# Binder edits against a DUF465 domain protein

The target is a DUF465 domain-containing protein from Aurantimonadaceae.

Target sequence: MPICLLSMTMKEEEMIVERKALKLRERMNKLTDRKAQIERRIVEEMRRPLPDSVRLATLKRLRLRMKDEVAAIGRQLRPRLPRPSQPSFS

Starting binder: SLLDELEDLKDKIKDSDPDEAKKLFEDFMDDFKKNMSGDERIIYLVMVTVYEIYVSGDNPDVEDFVSALDFLIDELKSGSDGLQSFFLDVISN

Predicted starting complex, target first:
């Protein structure tokens, strides 16, 4: 592969990765805010004289979902080292 | 089926802006409420709670509506398998 073509390909891949990371960070911020909202709503519901069990179960499952989505985003936000090709092993 | 209806709603919302997505979601919930059986009332209460969490905040985007629908779809699919799921757990409790 010519050095000039390889250099152009790596720059395009870096721009794609950067755009993905920015979008994922924005989603992470929204999930963090939503998780805080869920925690507040759980406390509010538990303080009521007659807490709604359907609402509580929904909120607790949404909390678990947010935790899983944050973990998945964190996995995708890990940087990857650019390489022209994989090294050969023997 | 409700799964098919939710998937169709998700496809429509993906092609919409946030204001249109909100109307589509709210119209879906209103229609579900009008036509639901007594057994489905718990599903309606879940829909309302999910709507409040994902889109009642500042400036929801289309992704927020899609995420709300993905939650509902995923929980309904788990119920279809006869294992513990959100909808079966909620209905059974």
């Amino acid at each position: 592969m010519p050095i000039c073509l390889l250099s152009m390909t790596m720059k395009e891949e870096e721009m794609i990765v950067e755009r993905k990371a920015l979008k994922l960070r924005e989603r992470m911020n929204k999930l963090t805010d939503r998780k805080a909202q869920i925690e507040r709503r759980i406390v509010e519901e538990m303080r009521r004289p007659l807490p709604d069990s359907v609402r509580l179960a929904t909120l607790k499952r949404l909390r678990l979902r947010m935790k899983d989505e944050v973990a998945a985003i964190g996995r995708q936000l890990r940087p990857r080292l650019p390489r022209p090709s994989q090294p050969s092993f023997s | 089926s409700l799964l098919d209806e939710l998937e169709d709603l998700k496809d429509k919302i993906k092609d919409s802006d946030p204001d249109e997505a909100k109307k589509l979601f709210e119209d879906f919930m209103d229609d579900f409420k009008k036509n639901m059986s007594g057994d489905e009332r718990i599903i309606y209460l879940v829909m309302v709670t999910v709507y409040e969490i994902y889109v009642s905040g500042d400036n929801p985007d289309v992704e927020d509506f899609v995420s709300a629908l993905d939650f509902l779809i995923d929980e309904l699919k788990s119920g279809s398998d006869g294992l513990q799921s959100f909808f079966l757990d909620v209905i059974s409790n």

None of these binders was made or assayed; all structures and binding effects are predictions.

## Variant 1

Editing the binder's Leu45 to Phe, Asp70 to Asn and Asp89 to Tyr is expected to reduce affinity sharply. In helix 3, Phe45 keeps leucine's contact with target Val54 and adds Thr58. But neutral Tyr89 cannot form aspartate's salt bridge to target Arg61, and the pose shifts, with binder Phe86 leaving target Thr58 and Arg61. These losses probably outweigh the added contact.

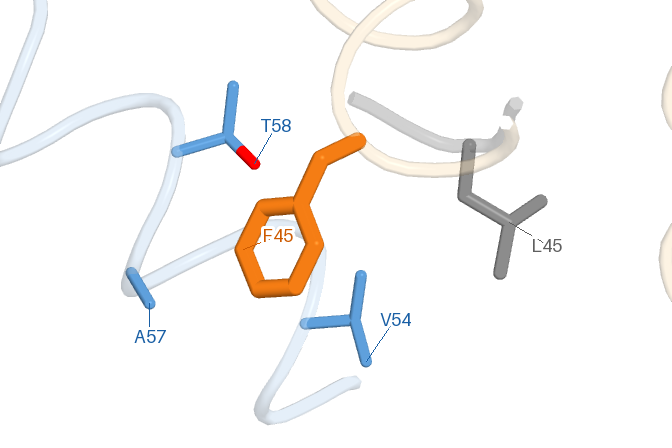
Leu45 to Phe near target Val54, Ala57 and Thr58, with the old side chain gray, the new one orange and target residues blue. Here and below, any dashes link polar atoms that lie close in one sampled model; the text counts only contacts that most of the models share.

## Variant 2

Lys12 to Glu, Val90 to Ile and Ile91 to Leu bring a large predicted loss, with no reliable binding pose. Of the original residues, only Val90 steadily touches the target, at Val54. The contacts do not explain the result.

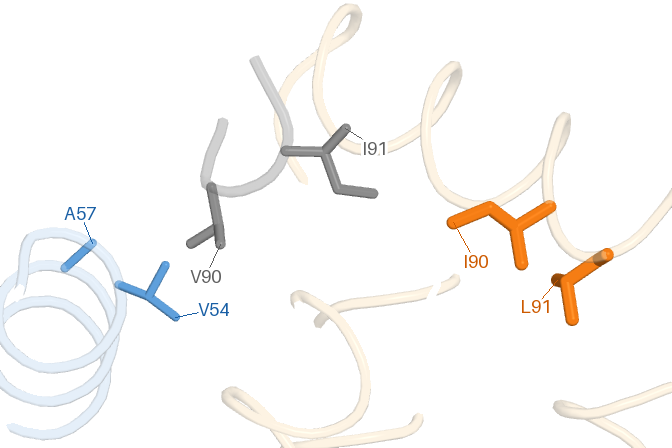
Val90 to Ile and Ile91 to Leu, overlaid on the earlier pose near target Val54 and Ala57.

## Variant 3

With Val46 to Ile, Glu52 to Ile, Tyr54 to His and Asp74 to Tyr, predicted affinity falls steeply, and the complex cannot be modelled confidently. The edits remove the carboxylates that pair Glu52 with target Arg41 and Arg55, and Asp74 with target Arg65. They also shrink the ring lying against target Arg34, Leu62 and Met66. Any of these could matter.

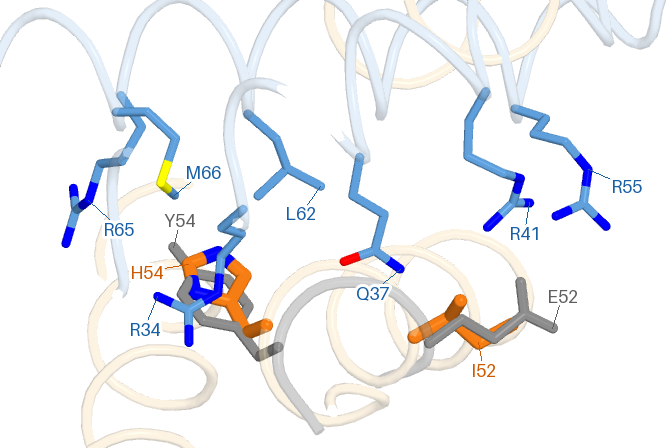
Glu52 to Ile and Tyr54 to His, overlaid on the earlier pose near target Arg34, Arg41, Arg55, Leu62 and Met66.

## Variant 4

Leu45 to Val, Glu52 to Ile and Asp74 to Glu are computed to be strongly unfavorable, leaving the placement uncertain. Position 74 keeps its charge this time, but position 52 again loses it, and valine offers less reach toward target Val54.

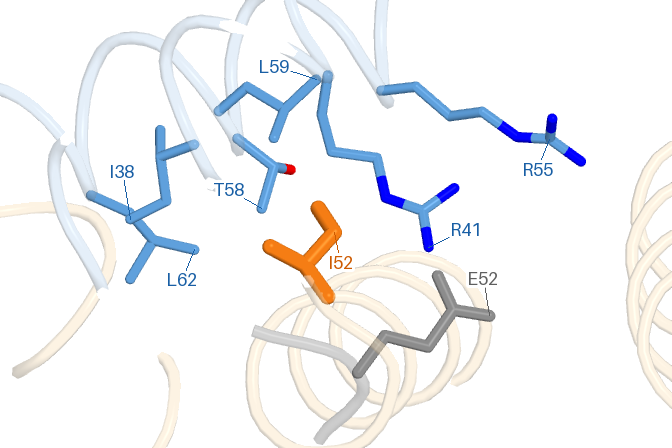
Glu52 to Ile near target Ile38, Arg41 and Arg55.

## Variant 5

With Ser56 to Pro, Asn59 to Asp and Ile91 to Leu, predicted affinity increases, and this variant replaces the start as the running best. The contacts offer no explanation: Ser56's hydrogen bond to target Gln37 disappears, and none of the new residues makes steady contact. Proline may stiffen the loop after helix 3, and Asp59 may suit the target's positively charged face.

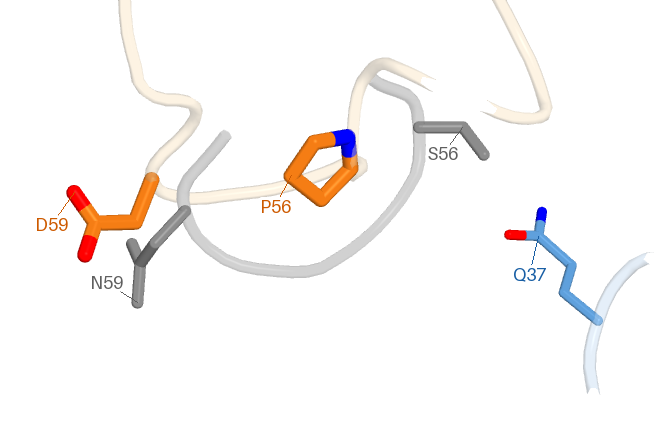
Ser56 to Pro and Asn59 to Asp near target Gln37.

## Variant 6

Pro18 to Val, Thr49 to Leu, Ile53 to Val and Asp70 to Asn give a predicted loss. Leu49 adds target Arg55 to threonine's partners, Thr58 and Leu59. However, the shorter Val53 retains only target Ile38 and Leu62, giving up Arg34, Gln37 and Leu59, while binder Leu45 leaves target Val54. Helix 3 probably fits less snugly.

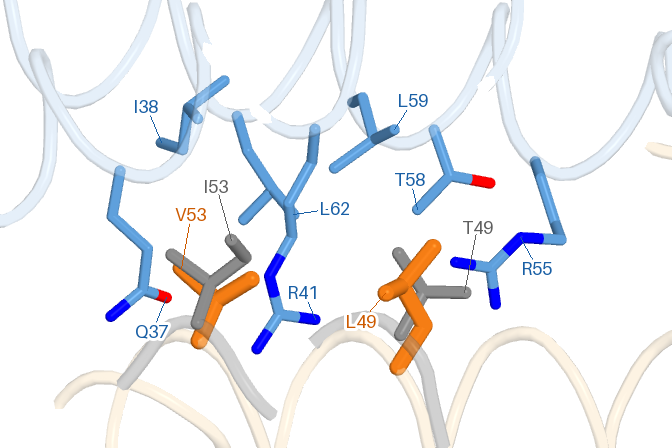
Ile53 to Val and Thr49 to Leu near target Ile38, Arg55, Thr58, Leu59 and Leu62.

## Variant 7

Glu52 to Leu, Tyr54 to Lys, Glu75 to Gln and Phe86 to Glu are expected to reduce affinity greatly, and no dependable pose emerges. The acids that engage target Arg41, Arg55 and Arg61 are neutralized, and aromatic contacts give way to charged groups. Lys54 may also be repelled by target Arg34.

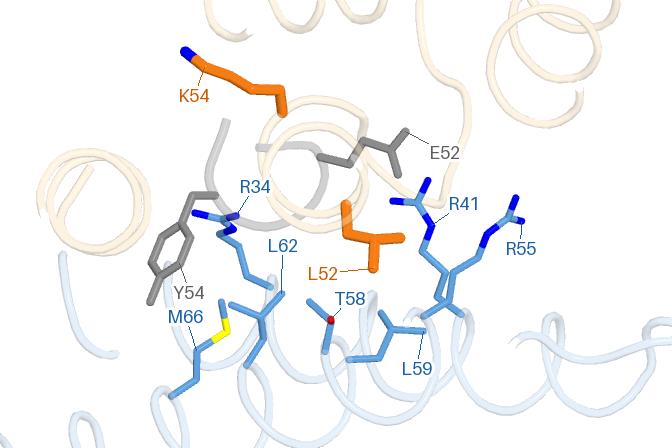
Glu52 to Leu and Tyr54 to Lys near target Arg34, Arg41, Arg55 and Leu62.

## Variant 8

Predicted affinity decreases sharply with Glu52 to Ala, Phe71 to Tyr, Glu75 to Gln and Phe86 to Leu, and the binding geometry is unresolved. The same acids are removed as in variant 7, so sparing Tyr54 is not enough. Tyr71 also adds a hydroxyl to the helix 4 ring that rests on target Arg61, Leu62 and Arg65.

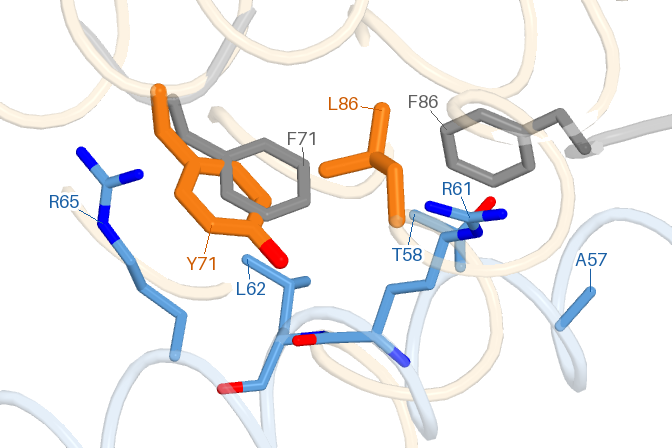
Phe71 to Tyr and Phe86 to Leu, overlaid on the earlier pose near target Thr58, Arg61, Leu62 and Arg65.

## Variant 9

Glu52 to Asp, Ile53 to Ser, Tyr54 to Arg and Val90 to Ile produce a large predicted loss, without a trustworthy pose. Aspartate preserves charge but shortens the reach, while serine and arginine replace side chains that cover the target's hydrophobic Ile38, Leu59, Leu62 and Met66. That patch probably needs nonpolar partners.

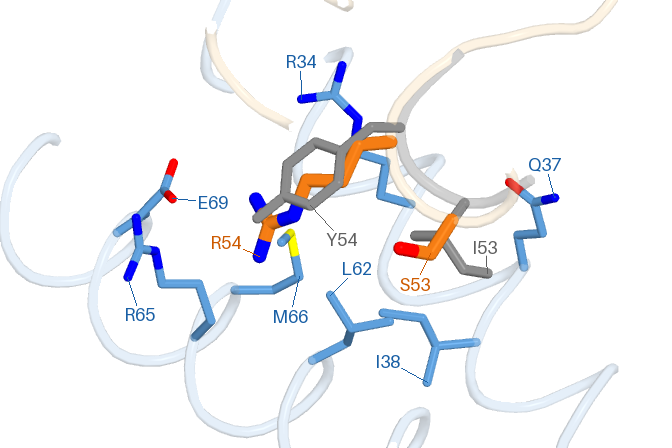
Ile53 to Ser and Tyr54 to Arg, overlaid on the earlier pose near target Arg34, Ile38, Leu62 and Met66.

## Variant 10

Ile42 to Ala, Asp61 to Glu, Asp70 to Asn and Val90 to Ile yield a predicted gain, and all join the running best. Their partners are unchanged: Ala42 and Ile90 touch target Val54, Glu61 pairs with target Lys30, and Asn70 only grazes target Arg65. Trimming one side chain and enlarging another may improve the fit around target Val54, but no edit is isolated. Ile90 and Leu91 now coexist, which casts suspicion on Lys12 to Glu in variant 2.

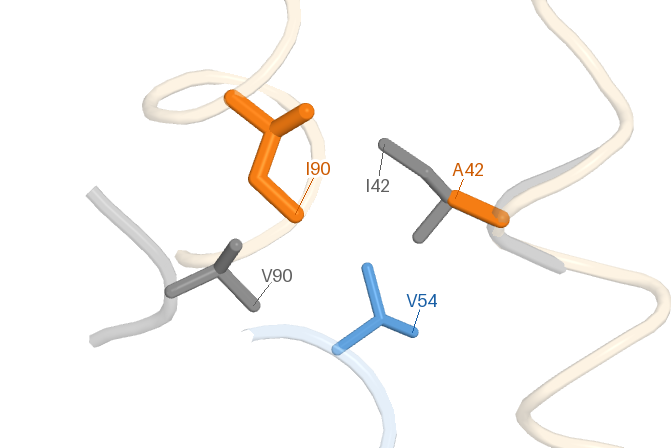
Val90 to Ile and Ile42 to Ala near target Val54, with the old binder overlaid on the new pose.

## Variant 11

Ala42 to Ser, Glu52 to Asp, Ile53 to Gln and Asp74 to Glu are computed to be highly unfavorable. Asp52 loses the salt bridge to target Arg41, suggesting that length matters alongside charge. Gln53 leaves target Arg34 and Gln37 and sets a polar amide against the hydrophobic patch. Glu74 retains its bridge to target Arg65.

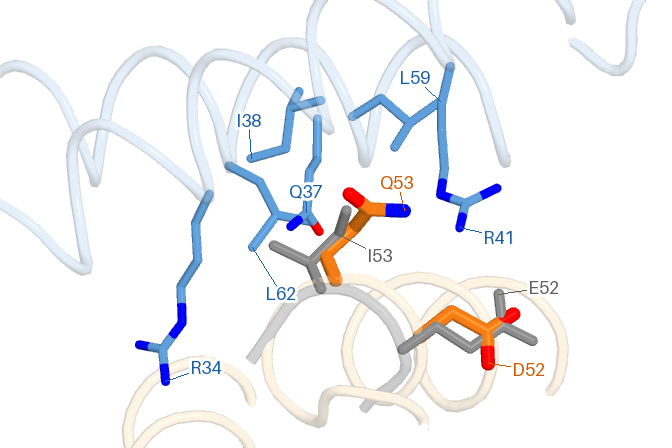
Ile53 to Gln and Glu52 to Asp near target Ile38, Arg41, Leu59 and Leu62.

## Variant 12

With Ala42 to Ser, Leu45 to Glu, Ile53 to Arg and Phe86 to Leu, predicted affinity falls a long way. Glu45 trades contact with target Val54 for a salt bridge to Arg55, and Leu86 also leaves target Val54. Arg53 brings a positive charge close to target Arg41, which loses its bridge to binder Glu52. Repulsion and lost packing plausibly outweigh the new ion pair.

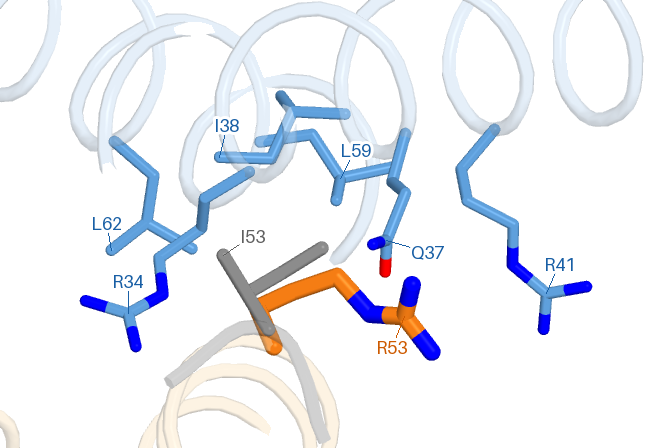
Ile53 to Arg near target Ile38, Arg41, Leu59 and Leu62.

## Variant 13

Leu45 to Phe, Thr49 to Ile, Val50 to Ala and Leu83 to Ala cause a large predicted loss. The alanines give up contacts with target Leu62 and Arg61, respectively. The binder docks differently: Phe45 leaves target Val54, and Ile49 meets target Arg34 and Met66 instead of Thr58 and Leu59. These side chains probably help set the helices' alignment.

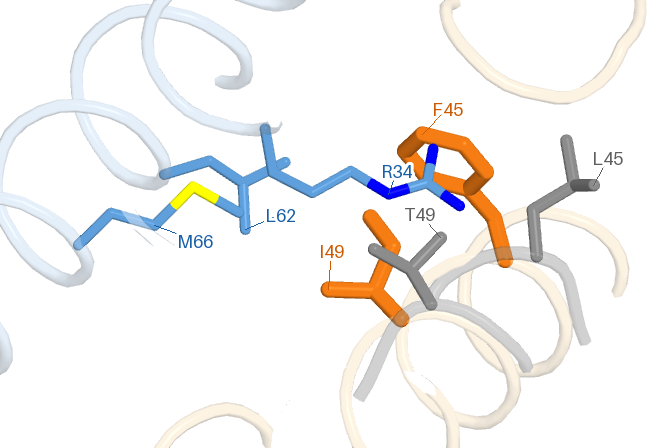
Thr49 to Ile and Leu45 to Phe near target Arg34, Leu62 and Met66, with the old binder overlaid on the new pose.

## Variant 14

Leu45 to Phe, Ser78 to Gly and Phe87 to Lys are expected to reduce affinity. Phe45 only brushes target Val54, where leucine sits firmly. Positions 78 and 87 make no steady target contact, although glycine in a helix and the loss of a hydrophobic ring could loosen the binder's fold.

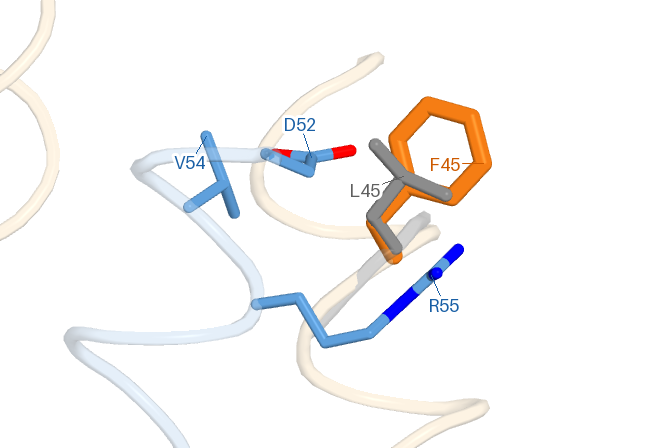
Leu45 to Phe near target Asp52, Val54 and Arg55.

## Variant 15

Predicted affinity decreases steeply with Ala42 to Glu, Glu61 to Phe, Glu75 to Arg and Ile90 to Val. Phe61 touches target Lys30 but cannot form a salt bridge, and Arg75 turns attraction to target Arg61 into likely repulsion. Glu42 places a charge beside nonpolar target Val54, which Val90 leaves for Ala57.

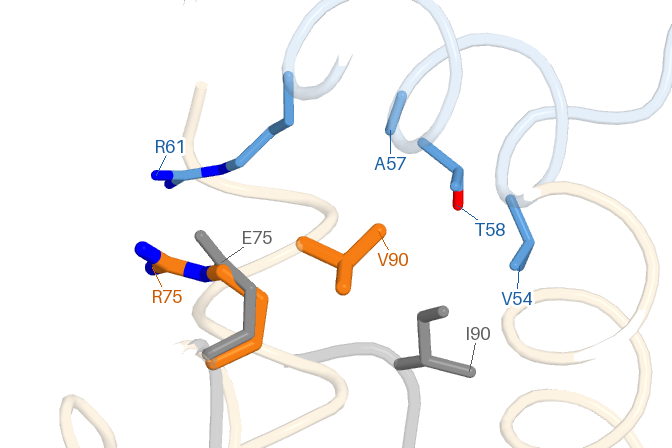
Ile90 to Val and Glu75 to Arg near target Val54, Ala57 and Arg61, with the old binder overlaid on the new pose.

## Variant 16

Ile53 to Asn, Phe71 to Trp, Asp74 to Ile and Leu83 to Trp are computed to be very unfavorable. Asn53 gains a hydrogen bond to target Arg41 but leaves Arg34, Gln37 and Leu59. Trp71 keeps phenylalanine's partners, whereas Ile74 loses the bridge to target Arg65 and Trp83 loses contact with target Arg61. The added polar interactions, including a bridge from binder Glu63 to target Arg27, apparently cannot compensate.

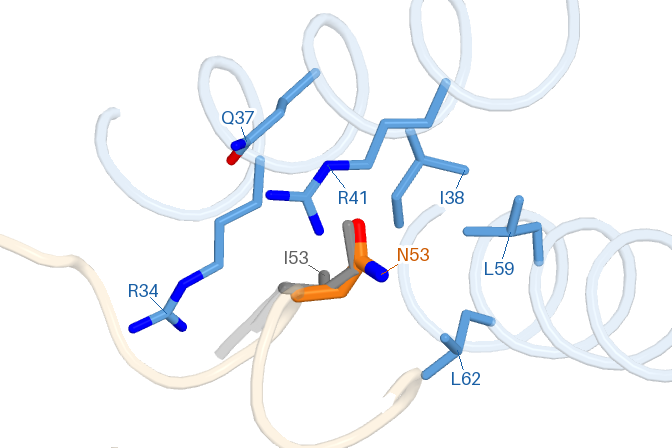
Ile53 to Asn near target Ile38, Arg41, Leu59 and Leu62.

## What the predictions favor

Variant 10 is the best design overall, with a confidently modelled interface and higher predicted affinity than the start. It carries Ala42, Pro56, Asp59, Glu61, Asn70, Ile90 and Leu91.

Final binder: SLLDELEDLKDKIKDSDPDEAKKLFEDFMDDFKKNMSGDERAIYLVMVTVYEIYVPGDDPEVEDFVSALNFLIDELKSGSDGLQSFFLDILSN

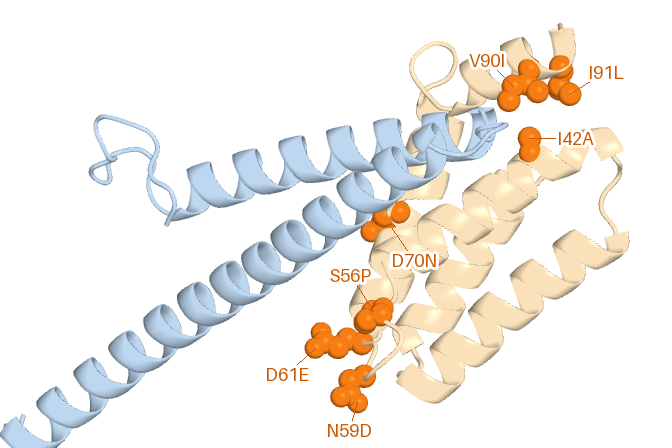
The final complex, with the target pale blue, the binder pale orange and side chains differing from the start as orange spheres.

Because edits always come in groups, preferences at individual positions are inferences. The predictions favor a hydrophobic center, with binder Val50, Ile53, Tyr54 and Phe71 converging on target Leu62 and its neighbors. Binder Thr49 meets target Thr58 and Leu59, and Leu83 rests on target Arg61. A small Ala42 and the larger nonpolar Leu45, Phe86 and Ile90 surround target Val54.

Around this center, the target's basic residues call for acids: binder Glu52 for Arg41, Glu61 for Lys30, Asp64 for Lys30 and Arg34, Asp74 for Arg65, and Glu75 for Arg61.

The predictions argue against shortening or neutralizing binder Glu52, making Ile53 smaller or polar, placing Phe at position 45, and bringing positive charges near the target's arginines. An added contact is unlikely to help if it costs the established packing and salt bridges.